The target was a DUF7344 domain-containing protein.

Target sequence: MVEQLRLEQAGTPAFLDTLYELLADSRRRDVLQFLLQHRKSVSVTRLAAELAAAEDGLNPAHVTVDRQNDVELLLTHAHLPLLADTGVIQWDRHAEQVTLTPLLERLSITAPMENGLLEVTLRTRPNTS

Starting minibinder sequence: GVDVIMTIRYRAPDQVIESEITMHSDGRETTRGADVRKIRNPRARRLVIDLLWLLRVLARSIIRRHQ

Backbone model:
């Protein structure tokens, strides 16, 4: 059985501003993509190394400690708090673990614009493939 | 398995755009309706493009979970 949930704050001015801010930064987008691939919690240290490697075109084993530490500081001070506040991730600061909180199978966003309205939905449809 | 359907409806006095994007369980996308890149308002267009990126990330996760 599948439970369907919606973001409870969808369509509020604060949610819209946060969503713009969340999606504008490539590093936050990369965090989401990496967590999707792993399905499990990931240490902040590993996340920083993988992001630095991707940005620099390196194998993670070749990322310098200084570079990894710089990315880790940005993650913990700027990116992870925002992602956690939106509910897209869960961040256990004590264990230094990050998990994608999967948005469930149904999402509905309504965004008032200056002179218009934007509605965006995500739904699933079963198939037999 | 599942398909994921993403619907975009933009309504403004000068423009109405409706688009339906389906990500199929094999990863292919099909689109019905208008191209969202034709949204004239640049702020709305940017928001839709950014939202679609996030929705595609989520759609891939949903599809893989149900395979």
């Amino acid at each position: 059985m599948v439970e369907q949930l919606r973001l409870e704050q969808a369509g509020t001015p604060a949610f819209l501003d946060t969503l713009y801010e969340l999606l504008a930064d490539s590093r936050r987008r990369d965090v989401l993509q990496f967590l999707l691939q792993h399905r499990k919690s990931v240490s902040v240290t590993r996340l920083a190394a993988e992001l630095a490697a991707a940005e620099d075109g390196l194998n993670p084993a070749h990322v310098t400690v200084d570079r990894q530490n710089d990315v880790e500081l940005l993650l913990t001070h700027a990116h992870l708090p925002l992602l956690a506040d939106t509910g897209v991730i869960q961040w256990d600061r004590h264990a230094e673990q990050v998990t994608l909180t999967p948005l469930l199978e149904r999402l509905s966003i309504t965004a008032p614009m200056e002179n218009g309205l934007l509605e965006v939905t995500l739904r699933t449809r079963p198939n037999t493939s | 398995g599942v398909d994921v359907i993403m619907t975009i409806r933009y309504r403004a006095p000068d423009q109405v755009i409706e688009s339906e994007i389906t990500m199929h369980s094999d990863g292919r996308e099909t689109t019905r309706g208008a191209d969202v890149r034709k949204i004239r308002n640049p702020r709305a267009r940017r928001l839709v493009i950014d939202l679609l990126w996030l929705l595609r990330v989520l759609a891939r996760s949903i599809i893989r979970r149900h395979q």

All structures were computed, and every statement about binding is a prediction from a modeled interface, not a measurement.

The first step, V57Q, was expected to enhance affinity. Val57, on the binder's helix, had rested against target Leu36, whereas glutamine only grazed target Gln33 and Leu36. The benefit may have come from nearby adjustments: binder Arg43 gained a salt bridge to target Asp17, binder Ser61 hydrogen-bonded to the backbone of target Leu36, and binder Leu58 moved from target Leu103 to Leu104. This variant became the parent sequence.

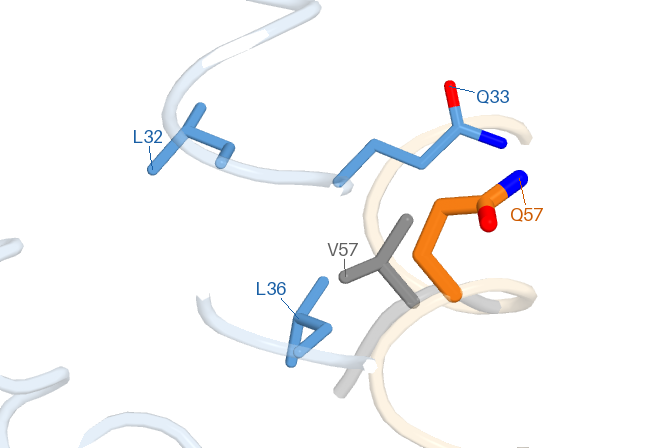
V57Q beside target Leu32, Gln33 and Leu36, with the old side chain gray, the new one orange and target residues blue. Each close-up shows one of several predicted models, with close polar atoms joined by dashes; the text counts only contacts that most of the models share.

T22V left predicted affinity essentially unchanged. On the binder's second strand, threonine and the similarly sized valine both only brushed target Arg125, so the hydroxyl group probably contributed little to the interface. The mutation was not kept.

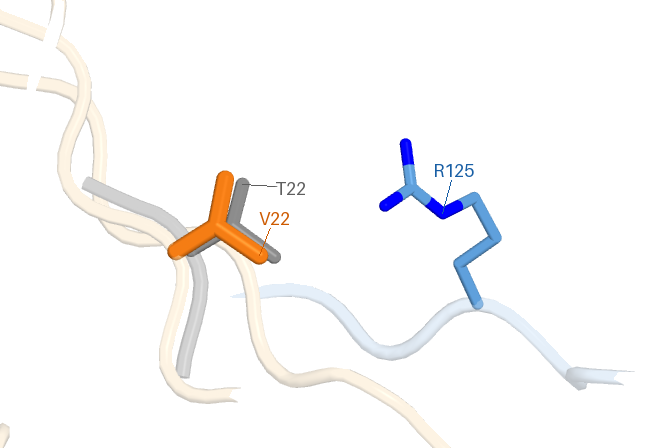
T22V near target Arg125.

With L47R, no real change in affinity was expected, and the parent sequence stood. Leu47 on the binder's helix had lain against target Tyr20, Met113 and Leu118. Arginine gave up Leu118 but formed salt bridges with target Asp17 and Glu114. Meanwhile binder Arg43 lost its own bridge to Asp17, and binder Val48 and Asp50 lost packing, so gains and losses may have canceled.

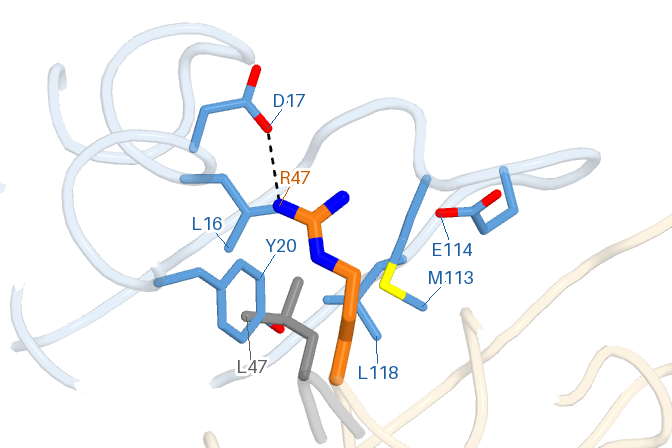
L47R among target Leu16, Asp17, Tyr20, Met113, Glu114 and Leu118.

The next step, D3E, was predicted to be neutral and was set aside. On the binder's first strand, glutamate preserved aspartate's backbone hydrogen bond and salt bridge with target Arg125, but not its hydrogen bond to target Asn127. Either acid apparently suited the target's arginine.

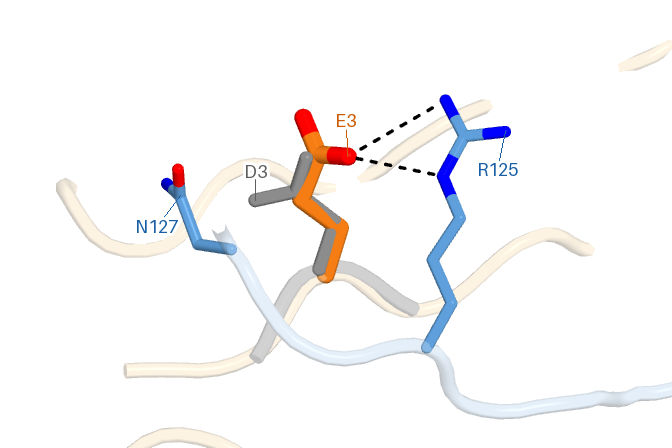
D3E with target Arg125 and Asn127.

W53Q was expected to reduce affinity and was dropped. Trp53 on the binder's helix had leaned on target Arg29, while glutamine found no lasting partner. Binder Asp50 also lost its salt bridge to Arg29 and its contact with target Leu23, and binder Arg43 parted from target Asp17. A broad aromatic ring can lie along an arginine side chain, a fit that a smaller, flexible amide probably could not reproduce.

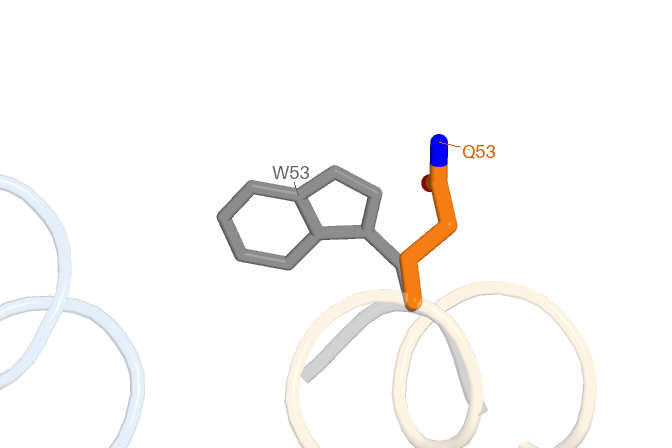
W53Q, with the old binder laid onto the new pose and no target residue close enough to draw.

Lower affinity was also expected for M6L/L58R. Binder position 6 touched target Leu122 with either side chain. On the binder's helix, Leu58 had nestled among target Leu36, Leu104 and Leu122; arginine left Leu36 and hydrogen-bonded to the backbone of target Leu104, Glu105 and Leu107. Salt bridges from binder Asp50 to target Arg29 and from binder Arg65 to target Glu105 disappeared. Placing a charge among leucines was a plausible cost, although neither mutation was tested alone. Neither was kept.

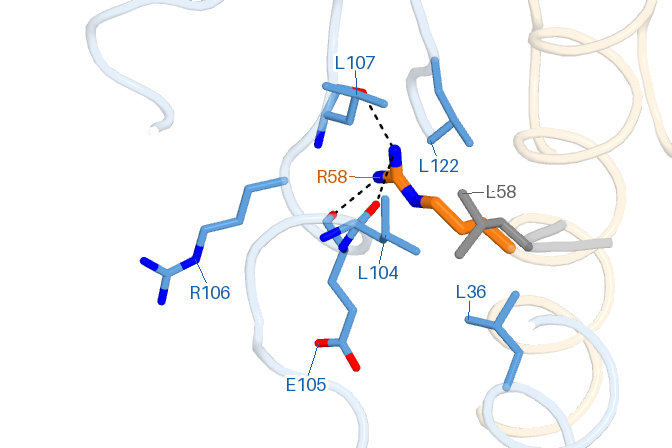
L58R among target Leu36, Leu104, Glu105, Arg106, Leu107 and Leu122.

D50L/L55F, both on the binder's helix, was expected to enhance affinity. Leu50 gave up aspartate's salt bridge with target Arg29 but stayed against target Leu23, now as a nonpolar partner. Phe55 met target Leu122, as leucine had. Binder Met6 and Leu51 gained contact with target Val120, although binder Leu58 left Leu122. A better hydrophobic fit may have outweighed the lost bridge, but the credit could not be divided between the mutations. Both entered the parent sequence.

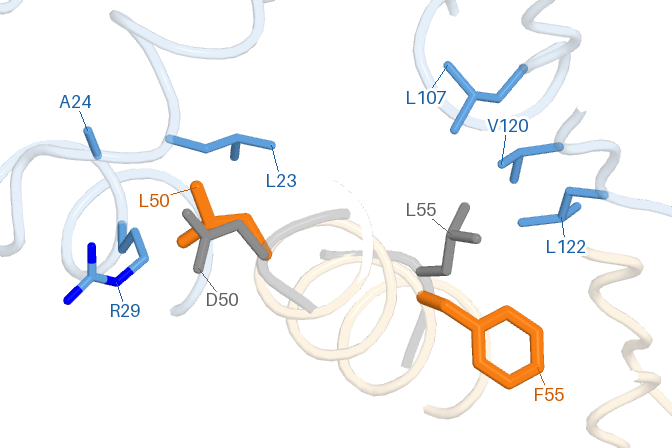
D50L/L55F with target Leu23, Ala24, Arg29, Leu107, Val120 and Leu122.

L51R/Q57Y was expected to reduce affinity sharply and was discarded. Binder Leu51 had sat against target Ile109 and Val120; arginine lost Val120 and reached the backbone of target Leu104 and Leu107 with hydrogen bonds. Binder Tyr57 retained the hydrogen bond to target Gln33 that glutamine made in this parent sequence. The likelier problem was a charge in hydrophobic surroundings, where backbone hydrogen bonds may not repay the loss of water, though a cost from tyrosine could not be excluded.

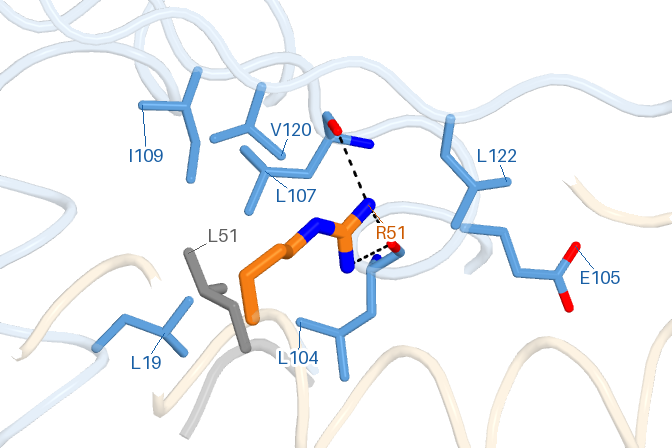
L51R among target Leu19, Leu104, Glu105, Leu107, Ile109, Val120 and Leu122.

R11K made no appreciable difference to expected affinity. This position on the binder's first strand paired with target Leu117 through the backbone, which lysine did just as arginine had. The parent sequence kept Arg11.

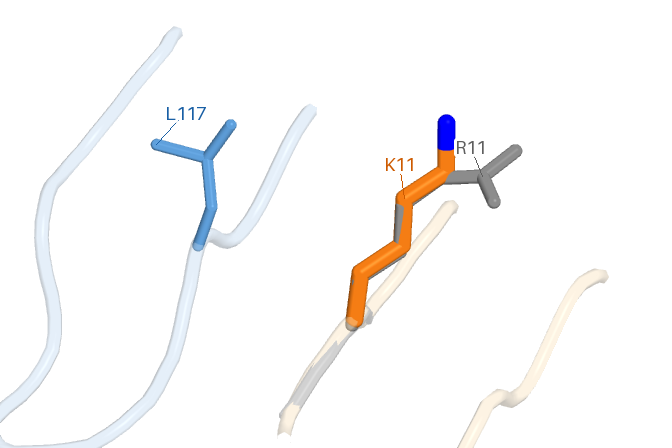
R11K next to target Leu117.

Predicted affinity also held steady with R43K, which was not adopted. Arg43 on the binder's helix had formed a salt bridge with target Asp17, while lysine made only glancing contact with target Asp17 and Met113. That bridge seemed dispensable in this background.

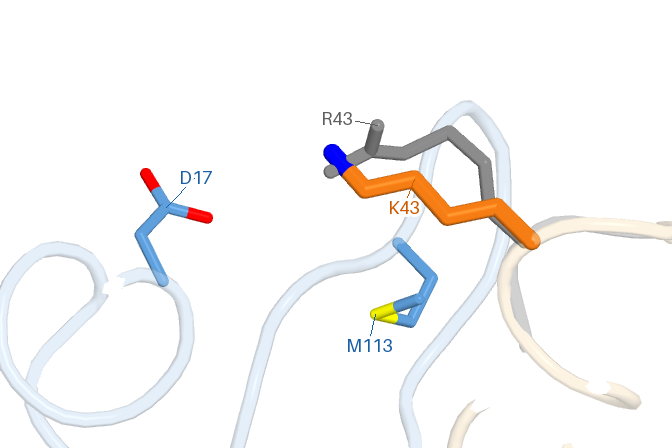
R43K near target Asp17 and Met113.

M6L/Q57V was expected neither to enhance nor to reduce affinity, so the parent sequence stayed. Binder Leu6 kept methionine's contact with target Val120. Restoring binder Val57 exchanged the hydrogen bond to target Gln33 for packing against Gln33 and Leu36. Glutamine's earlier advantage may therefore have depended on its surroundings, or M6L may have offset its removal.

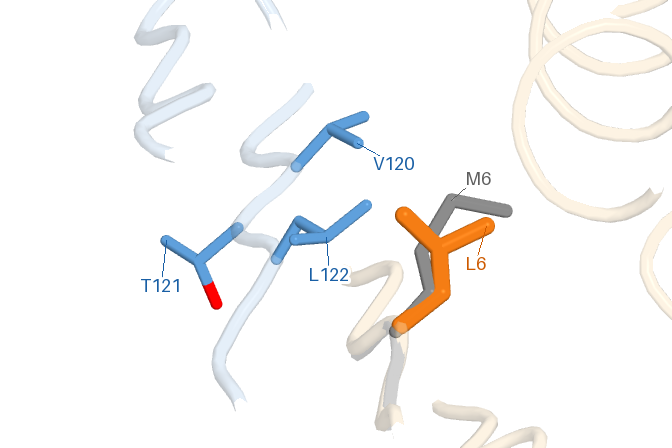
M6L beside target Val120, Thr121 and Leu122.

For R11S, the expectation was again unchanged affinity, and it was not retained. Serine on the binder made the same backbone hydrogen bond with target Leu117. Together with the lysine variant, this suggested that neither length nor charge mattered much here.

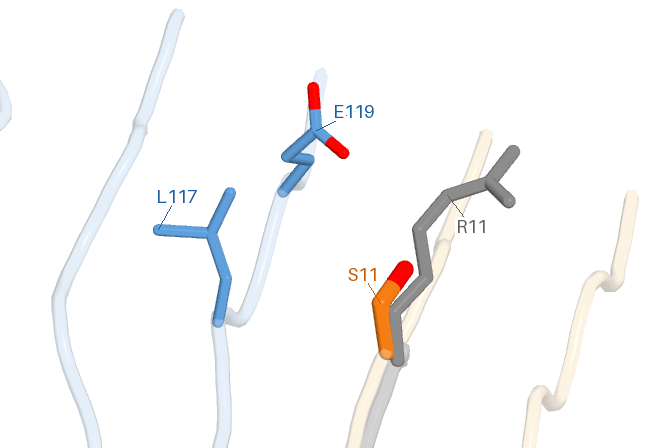
R11S with target Leu117 and Glu119.

N41P, in the loop before the binder's helix, was expected to enhance affinity. Asparagine had scarcely reached target Glu114, whereas proline settled against it. Binder Tyr10 gained hydrogen bonds to target Asn115 and the backbone of Met113, and binder Arg9 gained packing with target Glu119. Some contacts lapsed, including that of binder Pro13 with target Asn115. Proline restricts the backbone and may have steadied the binder beside the target's loop. The mutation joined the parent sequence.

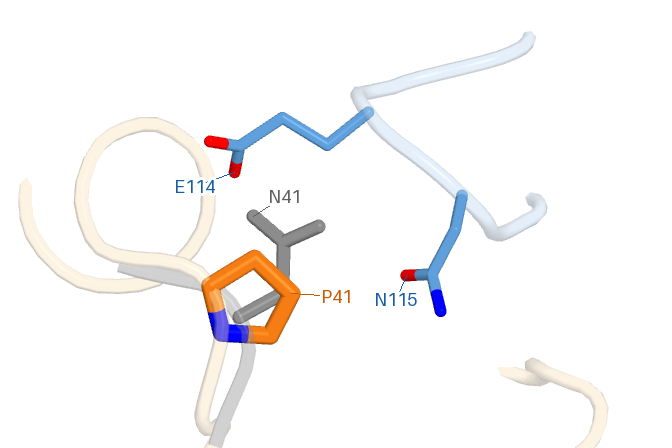
N41P beside target Glu114 and Asn115.

D3E/R46K brought no clear shift in predicted affinity and was left out. Binder Glu3 again held target Arg125 while losing the hydrogen bond to target Asn127. On the binder's helix, Lys46 lay against target Tyr20 as arginine had, without arginine's close approach to the like-charged target Arg29. Easing that possible repulsion gave no evident benefit in this pair.

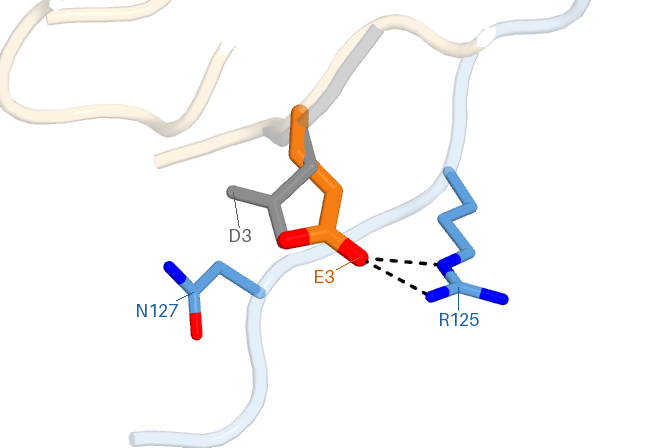
D3E alongside target Arg125 and Asn127.

A reduction in affinity was expected from W53M. Binder Trp53 had covered target Arg29 and Gln33, and methionine made no persistent contact. Binder Leu50 also lost target Tyr20, and new packing by binder Leu51 and Phe55 apparently did not compensate. Since both a polar and a nonpolar replacement fell short, the ring's size and shape probably mattered more than hydrophobicity alone. Tryptophan stayed.

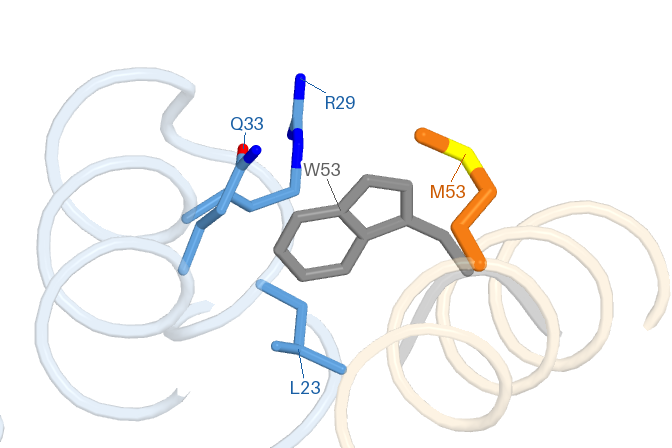
W53M near target Leu23, Arg29 and Gln33.

R65D was predicted to leave affinity about where it was. Near the end of the binder's helix, Arg65 had touched target Arg39 and formed a salt bridge with target Glu105. Aspartate merely skimmed Arg39, which gained a hydrogen bond from binder Ser61. Tolerance of a charge reversal suggested a peripheral role, and the parent sequence was unchanged.

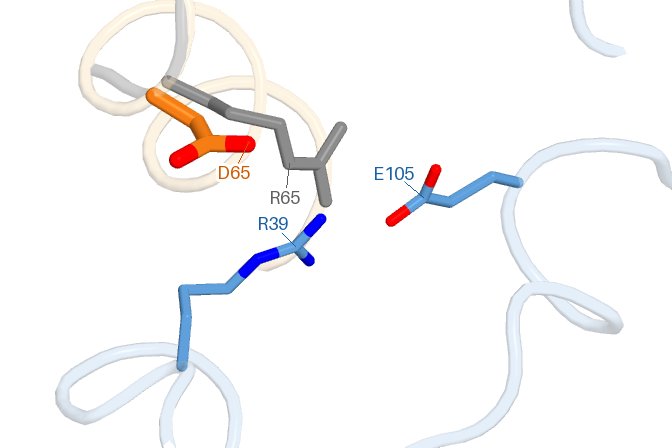
R65D with target Arg39 and Glu105.

The step A12L/R43A was expected to reduce affinity and was not carried forward. Binder position 12 met target Asn115 either way. In this parent sequence, binder Arg43 bridged to target Asp17 and also lay along target Tyr20, Met113 and Glu114; alanine kept only a faint contact with Met113. Binder Tyr10 and Ala44 lost hydrogen bonds around the target's loop as well. Because lysine had earlier shed the bridge harmlessly, losing a long side chain's packing was a plausible cause, but the background had changed and A12L was never tested alone.

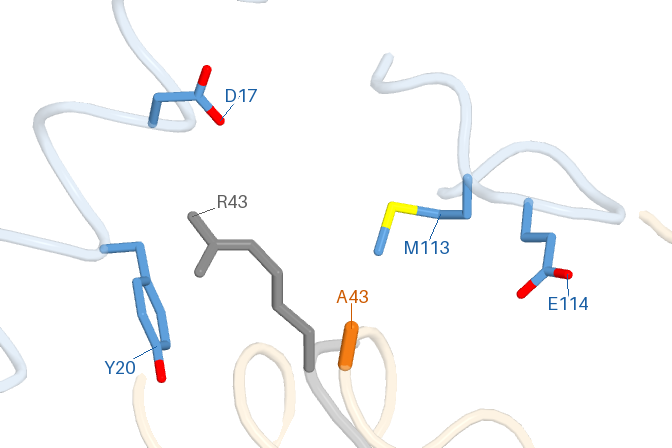
R43A among target Asp17, Tyr20, Met113 and Glu114.

V2I had little effect on expected affinity and was passed over. At the start of the binder's first strand, valine had touched target Arg125 and isoleucine touched target Thr124 instead, apparently an even trade.

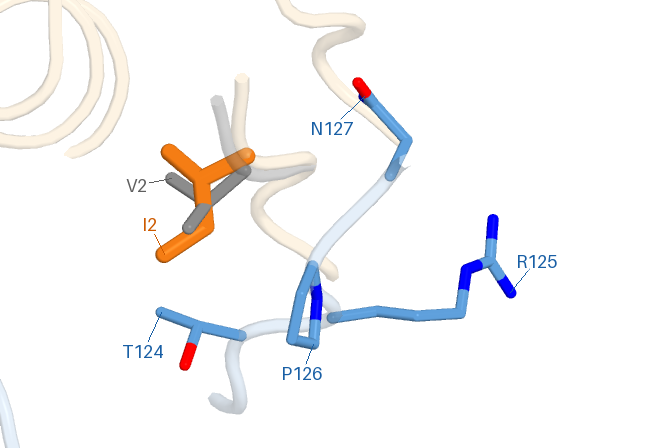
V2I beside target Thr124, Arg125, Pro126 and Asn127.

With I5W, affinity was expected to remain similar. Tryptophan on the binder's first strand kept isoleucine's backbone pairing with target Arg123 and its packing against Arg123 and Arg125, and also reached target Thr124. Binder Glu20, however, lost its salt bridge to Arg123, perhaps offsetting the extra surface. Isoleucine was retained.

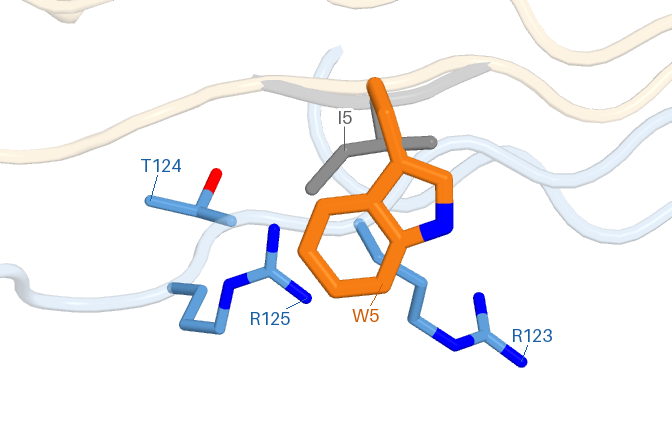
I5W with target Arg123, Thr124 and Arg125.

The best design carried N41P/D50L/L55F/V57Q, a combination expected to enhance affinity greatly over the starting minibinder.

Final sequence: GVDVIMTIRYRAPDQVIESEITMHSDGRETTRGADVRKIRPPRARRLVILLLWLFRQLARSIIRRHQ

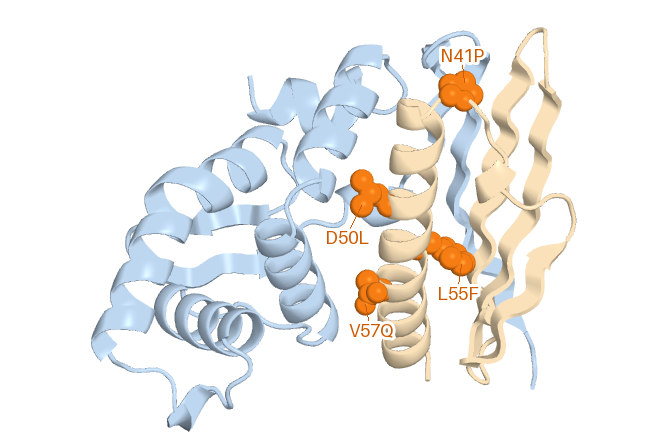
The final complex, with the target pale blue, the binder pale orange and the side chains that differ from the start as orange spheres.

The predictions favored a binder that paired one strand with the target's strand from Leu117 to Asn127 and laid a helix across the neighboring hydrophobic surface. The pairing ran through the backbone of binder positions 1, 3, 5, 7, 9 and 11, and the substitutions tried at 3, 5 and 11 were tolerated without gain. Between these, binder Val4, Met6 and Tyr10 supplied nonpolar or aromatic surface to target Leu122, Val120 and Leu118, respectively. Beside the target's Glu114 and Asn115 loop, the models favored binder Pro41, accompanied by hydrogen bonds from binder Tyr10 and probably a long side chain at position 43.

On the binder's helix, the favored pattern was tryptophan at 53 against target Arg29 and Gln33, Leu50 together with Phe55, and leucines at 51, 54 and 58 facing target Val120, Leu23, Leu104 and Leu36. Glutamine at binder position 57 suited target Gln33, though its advantage was not seen in every background. The predictions argued against replacing binder Trp53 with a smaller, flexible residue and, on the evidence of paired mutations, against arginine at 51 or 58 and alanine at 43. Adding or removing salt bridges, as with L47R, R43K and R65D, did little for expected affinity.